Client: The target is the replicative helicase inhibitor G39P N-terminal domain-containing protein from Eubacteriales.

Target sequence: MESAAPQTPVQALEALQNAYSRFLDALPEARRASLGEAIGFFLRSDGNPKLGSLVDAFAEELPVHVEALKTRLAACPAEEADRLATQALELMLLYPRPKDGATEFSLAAFEGFAAPLLPFLAPARRAELAERYRALTPPRKMLPNQKKLWKALSGR

Starting binder: PSVAEIMEKQFEEFLEFLKQRLPEEKYKYYEKELREAWKDIKKKAENHDKQHNSKEESKRFLRRFQVLLFILYLIITQ

Co-folded model of the target and the binder:
């Protein structure tokens, strides 16, 4: 089947939002897998089909959508690029933290995809997002990719 | 650094993350299971490093491992 590339920066943002939603929709089914199923999925090609779909969304689709958005933003006026990058980064970095820690860890794994979008932020926006990010993610509990991202946001 | 080295660091960080969030008995149970699985995962990563894989292929391999850790976390903490 032929897949159409987004034609506008807004369409690229919507495609990213939709891919992220599909990933989140798959999470409940992944929770039902056994340890053995998950490990077997990684070690062998004949895993749980639903886990395979989740891997494809994370490992293949989300990076593609982030790159497509980056490409469209590079052609935008700086103000538009800042505004649209902000919306993507709010989605990927500042999602409401659920009380259970599993979702927190899971979404932290995706925060690394945000790095290509950071150059499109105005300096004031980066500082604002860095403060909001730190408020949601205590520095002493940040994973390595979160620390790297936070440093990039804060201009360090 | 090699893919195997990166993954080993991520694996140890994952265990530390679980240790901070699980009761001690539950953590010790899963740590044992996960370290057994790591033996096979490490071999797969080392084999990947021995092959002439492109930088992009290595990034995909690492992303698949990150998804595994994510799924394991979901299973363990529910």
């Amino acid at each position: 089947m032929e897949s159409a590339a987004p034609q506008t920066p807004v369409q690229a943002l919507e495609a990213l939002q939709n891919a992220y939603s599909r990933f989140l929709d798959a999470l409940p089914e992944a929770r039902r897998a056994s340890l053995g199923e998950a490990i077997g999925f990684f070690l062998r090609s004949d895993g749980n089909p639903k886990l395979g779909s989740l891997v494809d969304a994370f490992a293949e689709e989300l990076p593609v959508h982030v790159e497509a958005l980056k490409t469209r933003l590079a052609a935008c006026p700086a103000e538009e690029a800042d505004r649209l990058a902000t919306q993507a980064l709010e989605l990927m970095l500042l999602y409401p933290r659920p009380k259970d820690g599993a979702t927190e860890f899971s979404l932290a794994a995706f925060e690394g995809f945000a790095a290509p979008l950071l150059p499109f932020l105005a300096p004031a926006r980066r500082a604002e997002l860095a403060e909001r990010y730190r408020a949601l993610t205590p520095p002493r509990k940040m994973l390595p990719n979160q620390k790297k991202l936070w440093k990039a946001l804060s201009g360090r | 650094p090699s893919v195997a080295e990166i993954m080993e660091k991520q694996f140890e960080e994952f265990l530390e993350f679980l240790k901070q969030r699980l009761p001690e008995e539950k953590y010790k149970y899963y740590e044992k299971e996960l370290r057994e699985a790591w033996k096979d995962i490490k071999k797969k990563a080392e084999n990947h490093d021995k092959q002439h894989n492109s930088k992009e292929e290595s990034k995909r391999f690492l992303r698949r491992f990150q998804v595994l850790l994510f799924i394991l976390y979901l299973i363990i903490t529910q």

Consultant: All the structures and binding outcomes here are computed predictions, not measurements.

Client: In round one, do the binder mutations P1S, F14L and V67A do anything to binding at all? P1 has no steady partner, F14 rests on target F105, and V67 on target V55 and F58.

Consultant: Yes, they strengthen predicted binding, and this becomes the parent sequence for the next round. S1 stays free, L14 only grazes F105, and A67 keeps both partners. A smaller residue at 67 may let helix 3 sit closer, but no single mutation can take the credit.

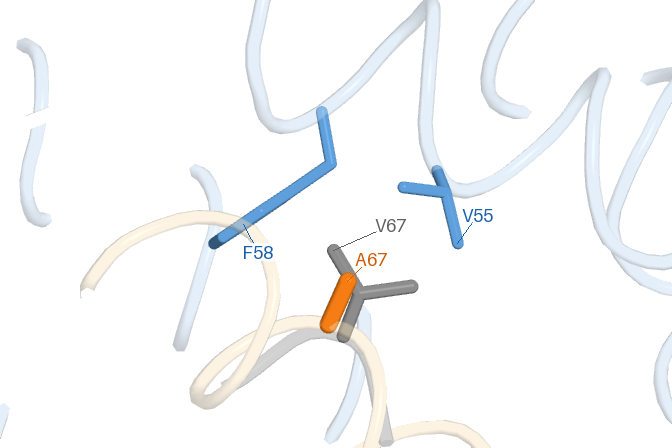
V67A beside target V55 and F58, with the old side chain gray, the new one orange and target residues blue. Each close-up shows one of several predicted models, with close polar atoms joined by dashes; the text counts only contacts that most of the models share.

Client: Is L14Q with R63T, F70Y and L74F an improvement over the parent sequence? On the target, L14 grazes F105, R63 meets A59 and P63, F70 meets F58 and F105, and L74 meets R31.

Consultant: No, it's a large predicted step backward, with no reliable bound pose. Extra polarity or bulk may disturb the nonpolar packing, though the culprit is unclear.

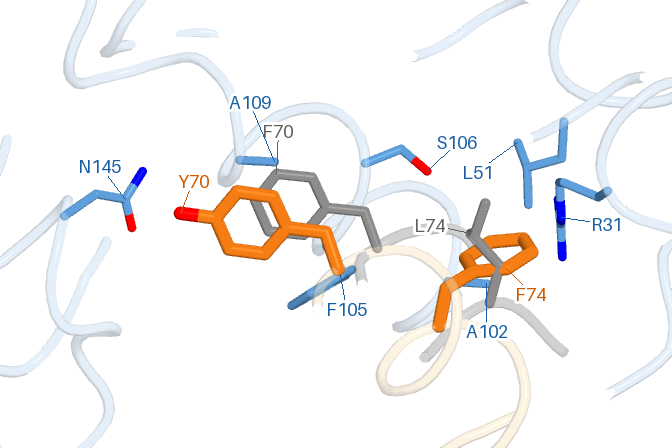
F70Y and L74F, with target R31, A102 and F105.

Client: Binder R64 lightly touches target F41, F42, S45, V55 and A59. With R64L, would the binder hold on more firmly?

Consultant: No, far less firmly in the prediction, which finds no dependable complex. Despite the hydrophobic neighbors, this position may need arginine's reach or polar tip.

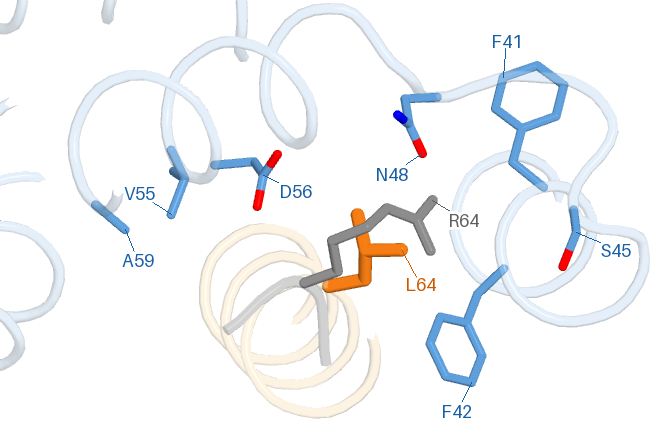
R64L among target F41, F42, S45 and V55.

Client: How would R21F, L72E and I75E change the interaction? R21 skims target K141 and L143, L72 skims target L35, A38 and I39, and I75 sits against target A33, S34 and L35.

Consultant: They would be expected to weaken it greatly, and the binder's placement becomes uncertain. Two glutamates facing a mostly nonpolar patch probably lose water without gaining compensating partners.

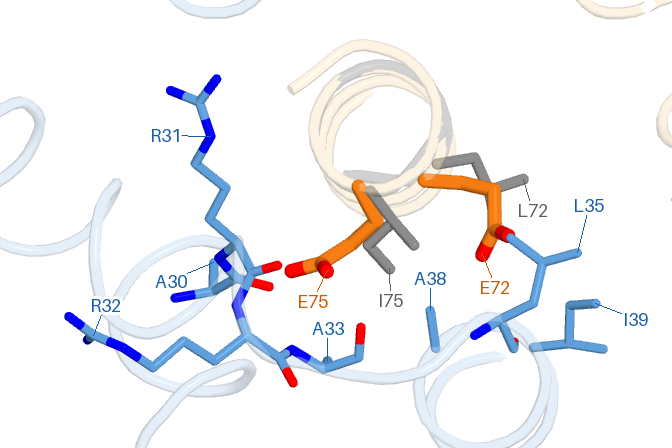
I75E and L72E overlaid on the parent's pose, near target A33, L35 and I39.

Client: Assess whether A37F, I41Y, I71L and I76M together gain or lose affinity. On the target, A37 touches I39, I41 touches F42, I71 touches L51 and L54, and I76 touches L35.

Consultant: They are predicted to lose a great deal, and no convincing pose emerges. The replacements are largely hydrophobic, so size and shape may be the trouble.

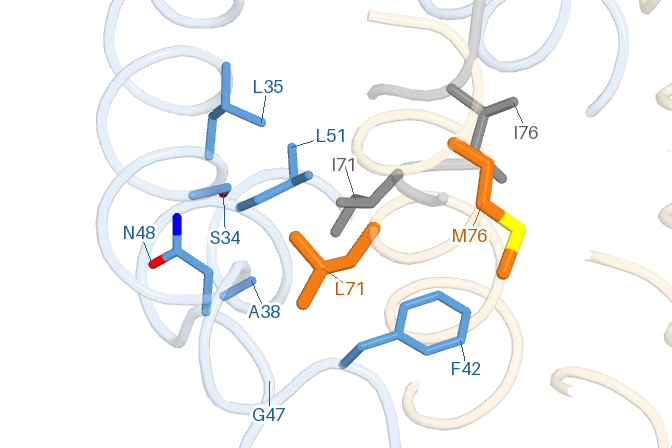
I71L and I76M, with target L35, A38 and L51.

Client: Judge L14I, F17V and I71M: does binding drop? L14 brushes target F105, F17 lies on target F105 and L143, and I71 on target L51 and L54.

Consultant: Yes, predicted binding drops sharply. I14 engages F105 and L143, V17 just reaches target F105 and K141, and M71 trades L54 for target V55. Binder L72 gains target I39, but A67 leaves target V55 and F58, and Y73 loses its hydrogen bond to the target's G101 backbone. That suggests helix 3 sits less well.

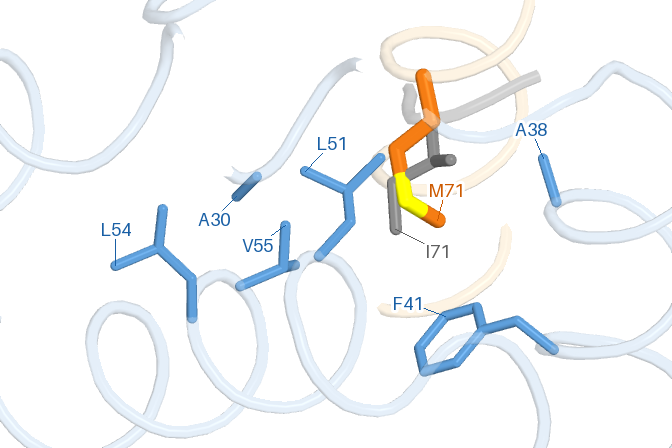
I71M beside target L51, L54 and V55.

Client: Binder Y30, in helix 2, leans on target L35. Does Y30M do anything to binding?

Consultant: Yes, it severely weakens modelled binding, leaving no trustworthy pose. Flexible methionine may be a poor substitute for a broad, rigid ring over L35.

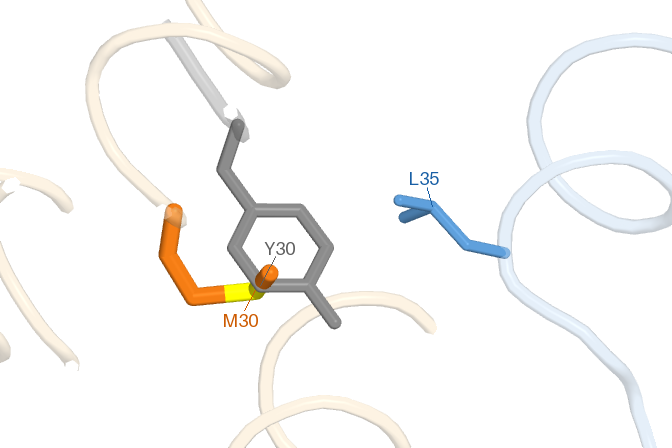
Y30M next to target L35.

Client: Is R60Y with I71T and L74D an improvement? Binder R60 forms a salt bridge with target E60, I71 contacts target L51 and L54, and L74 contacts target R31.

Consultant: No, it's a big computed step backward, without a credible complex. Tyrosine cannot keep the salt bridge, and the other mutations remove nonpolar surface. Any attraction between aspartate and R31 apparently fails to compensate.

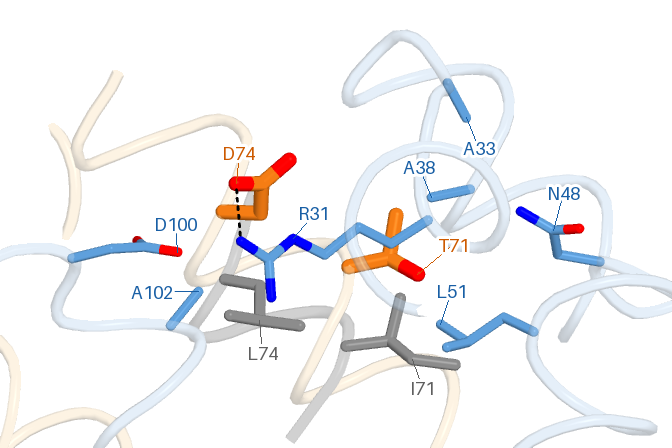
L74D and I71T, with target R31, L51 and A102.

Client: Binder F70, in helix 3, presses on target F58 and F105. Would F70L give a firmer hold?

Consultant: Yes, a firmer one is predicted, and F70L joins the parent sequence. L70 settles against target F23. Leucine stays hydrophobic and may fit among the target's aromatic rings more easily than another ring does.

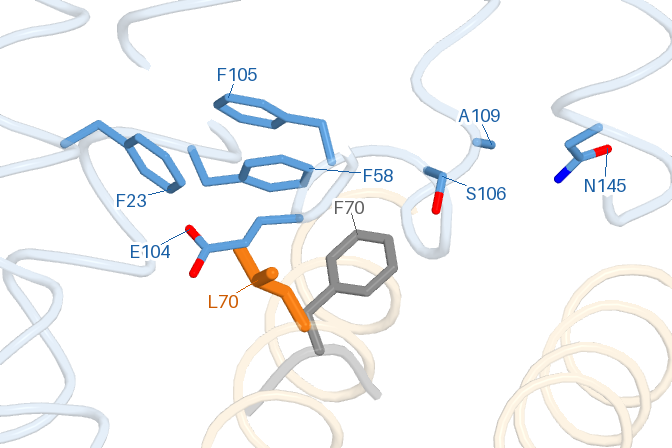
F70L among target F23, F58 and F105.

Client: How would R21E, D40E, K44Y and L70F change things? R21 and K44 hydrogen-bond to the target backbone at K141 and L143, respectively. K44 also lies along target F42 and L43, D40 against L43, and L70 against target F23.

Consultant: They would weaken the modelled interaction considerably. Both hydrogen bonds disappear, E21 has no steady partner and E40 hardly reaches L43, though Y44 retains its packing. F70 touches target F23, V55, F105, S106 and F110, so more contact need not mean a better design. The lost bonds and restored ring may both contribute.

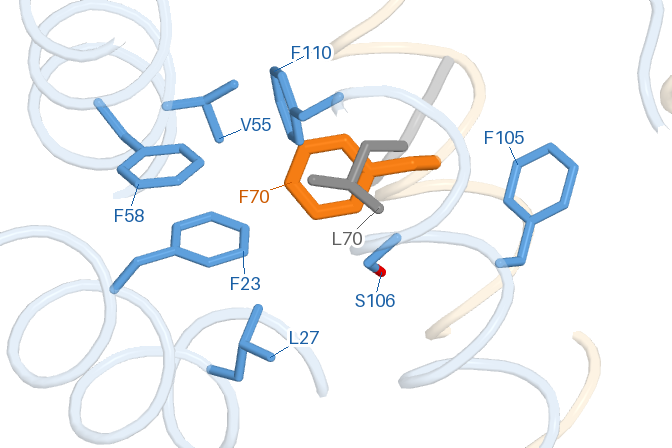
L70F, with target F23, V55, F105 and F110.

Client: Assess K44R, F61Y and R64K: gain or loss? K44 holds target F42 and L43, F61 also meets F42, and R64 grazes target F41, F42, V55 and A59.

Consultant: A heavy loss of affinity is expected, and the binder cannot be placed reliably. Each swap looks conservative, but all surround F42, where the fit may be exacting.

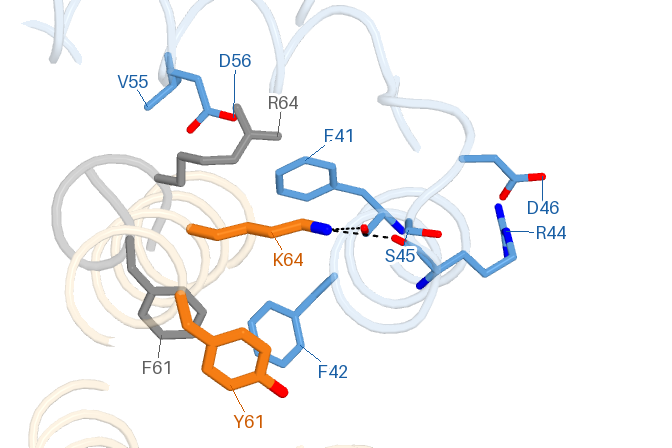
R64K and F61Y near target F41, F42 and S45.

Client: Judge F17Q, in helix 1, where the ring rests on target L143: does binding drop?

Consultant: No, it holds about steady in the prediction, and the parent sequence stays as it is. Q17 only skims L143, suggesting the ring's contact is dispensable.

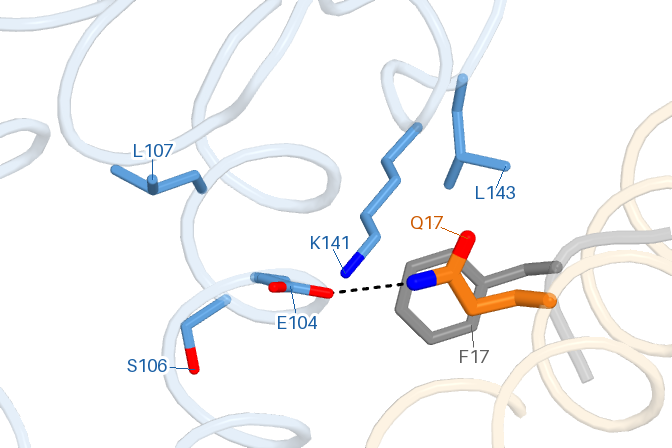
F17Q near target K141 and L143.

Client: Does R64K alone do anything, given arginine's light contact with target F41, F42, V55 and A59?

Consultant: Yes, it greatly weakens predicted binding. K64 lies against F42, while binder R60 loses its packing with target E60. Since leucine also fares badly, arginine's length and hydrogen-bonding group probably matter more than charge or hydrophobicity alone.

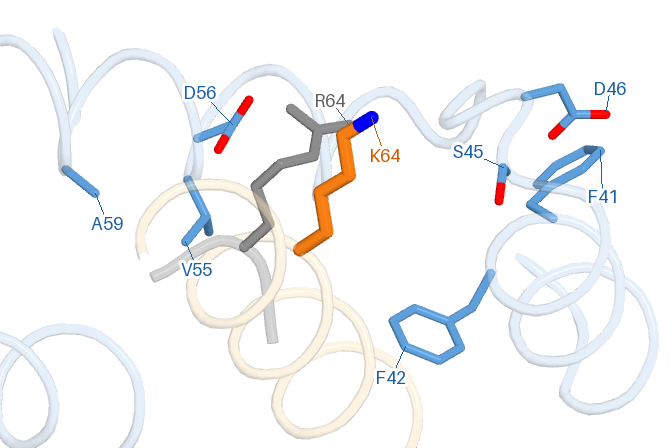
R64K, with target F42, S45, V55 and A59.

Client: Is L14F with F17Q, Y27F and N53D an improvement? L14 now touches target L107 and F17 target L143, while Y27 in helix 2 and N53 in a loop have no lasting target contact.

Consultant: Yes, a predicted improvement, and all four enter the parent sequence. F14 meets target F105, and Q17 meets both F105 and L143, although binder M7 leaves target F42. Ring packing at 14 is a plausible reason, as F17Q alone is neutral, but the other mutations could contribute.

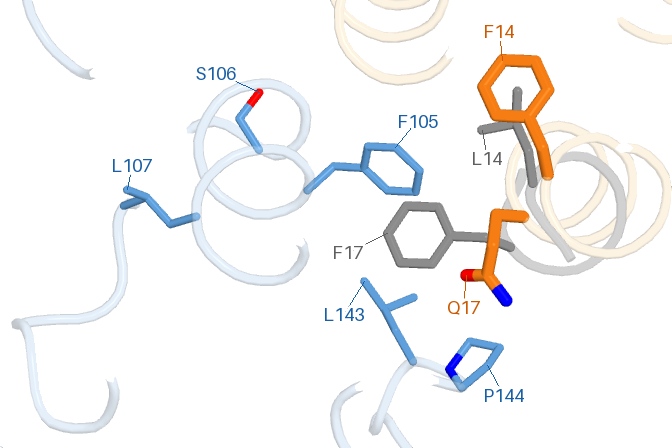
F17Q and L14F beside target F105, L107 and L143.

Client: Would K44W hold the target more firmly? The lysine lies across target F42 and L43 and hydrogen-bonds to the L43 backbone.

Consultant: No, far less firmly by prediction, with no reliable pose. Tryptophan is probably too bulky to reproduce that slender reach to the backbone.

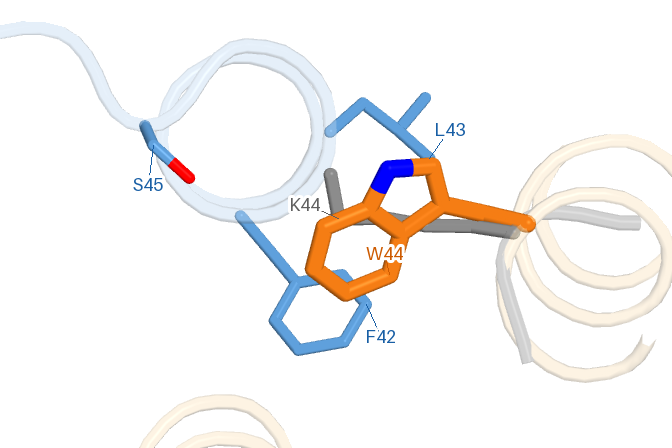
K44W overlaid on the parent's pose, with target F42, L43 and S45.

Client: How would E8K, Q66E, A67M and L70F change the interaction? E8 has no steady partner. On the target, Q66 touches F58, A67 touches V55 and F58, and L70 now touches F23, F58, F105, S106 and A109.

Consultant: They would sharply weaken computed binding. K8 stays free, E66 loses F58, and M67 adds F23. F70 gives up F23 and F58, though its backbone hydrogen-bonds to S106. Binder M7 regains target F42, while Q17 loses target F105 and I75 loses target S34. Enlarging both 67 and 70 may crowd helix 3.

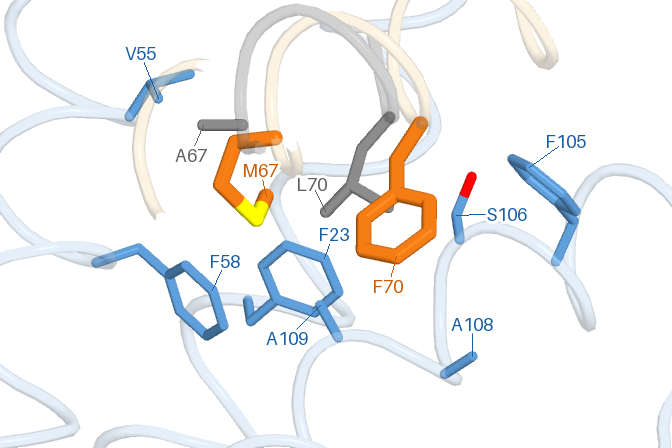
L70F and A67M among target F23, V55, F58 and F105.

Client: Which design comes out best?

Consultant: The one from round fourteen, predicted to bind far better than the start. It carries P1S, F17Q, Y27F, N53D, V67A and F70L, with phenylalanine restored at 14.

Final binder: SSVAEIMEKQFEEFLEQLKQRLPEEKFKYYEKELREAWKDIKKKAENHDKQHDSKEESKRFLRRFQALLLILYLIITQ

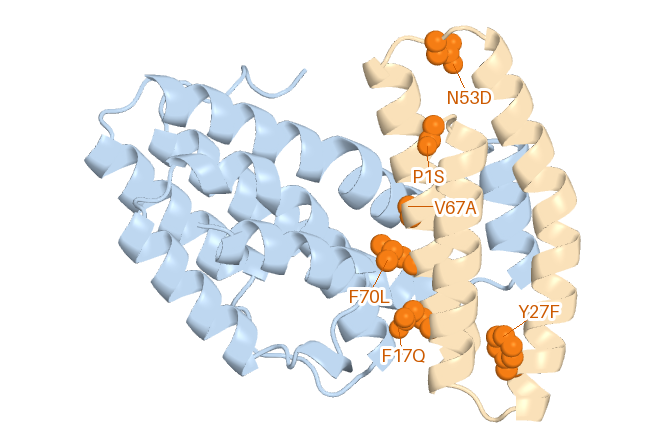
The final complex, with the target pale blue, the binder pale orange and side chains that differ from the start as orange spheres.

Client: So what does this target want from a binder?

Consultant: The predictions favor a hydrophobic face of modest bulk on helix 3: alanine at 67 against target V55 and F58, leucine at 70 among the target's aromatic rings, and aliphatic side chains at 71, 72, 74 and 75. Of those, only position 70 is tested alone.

They also favor binder I41 and F61 around target F42, flanked by long, polar-tipped residues: K44 bonding to the target's L43 backbone and R64, in the final design, to target S45. Binder Y30 covers target L35, R60 pairs with target E60, and F14 meets target F105, while position 17 tolerates glutamine.

The predictions argue against replacing binder Y30, K44 or R64 and, on the less certain evidence of combined mutations, against adding acidic or bulkier side chains to the hydrophobic face of helix 3.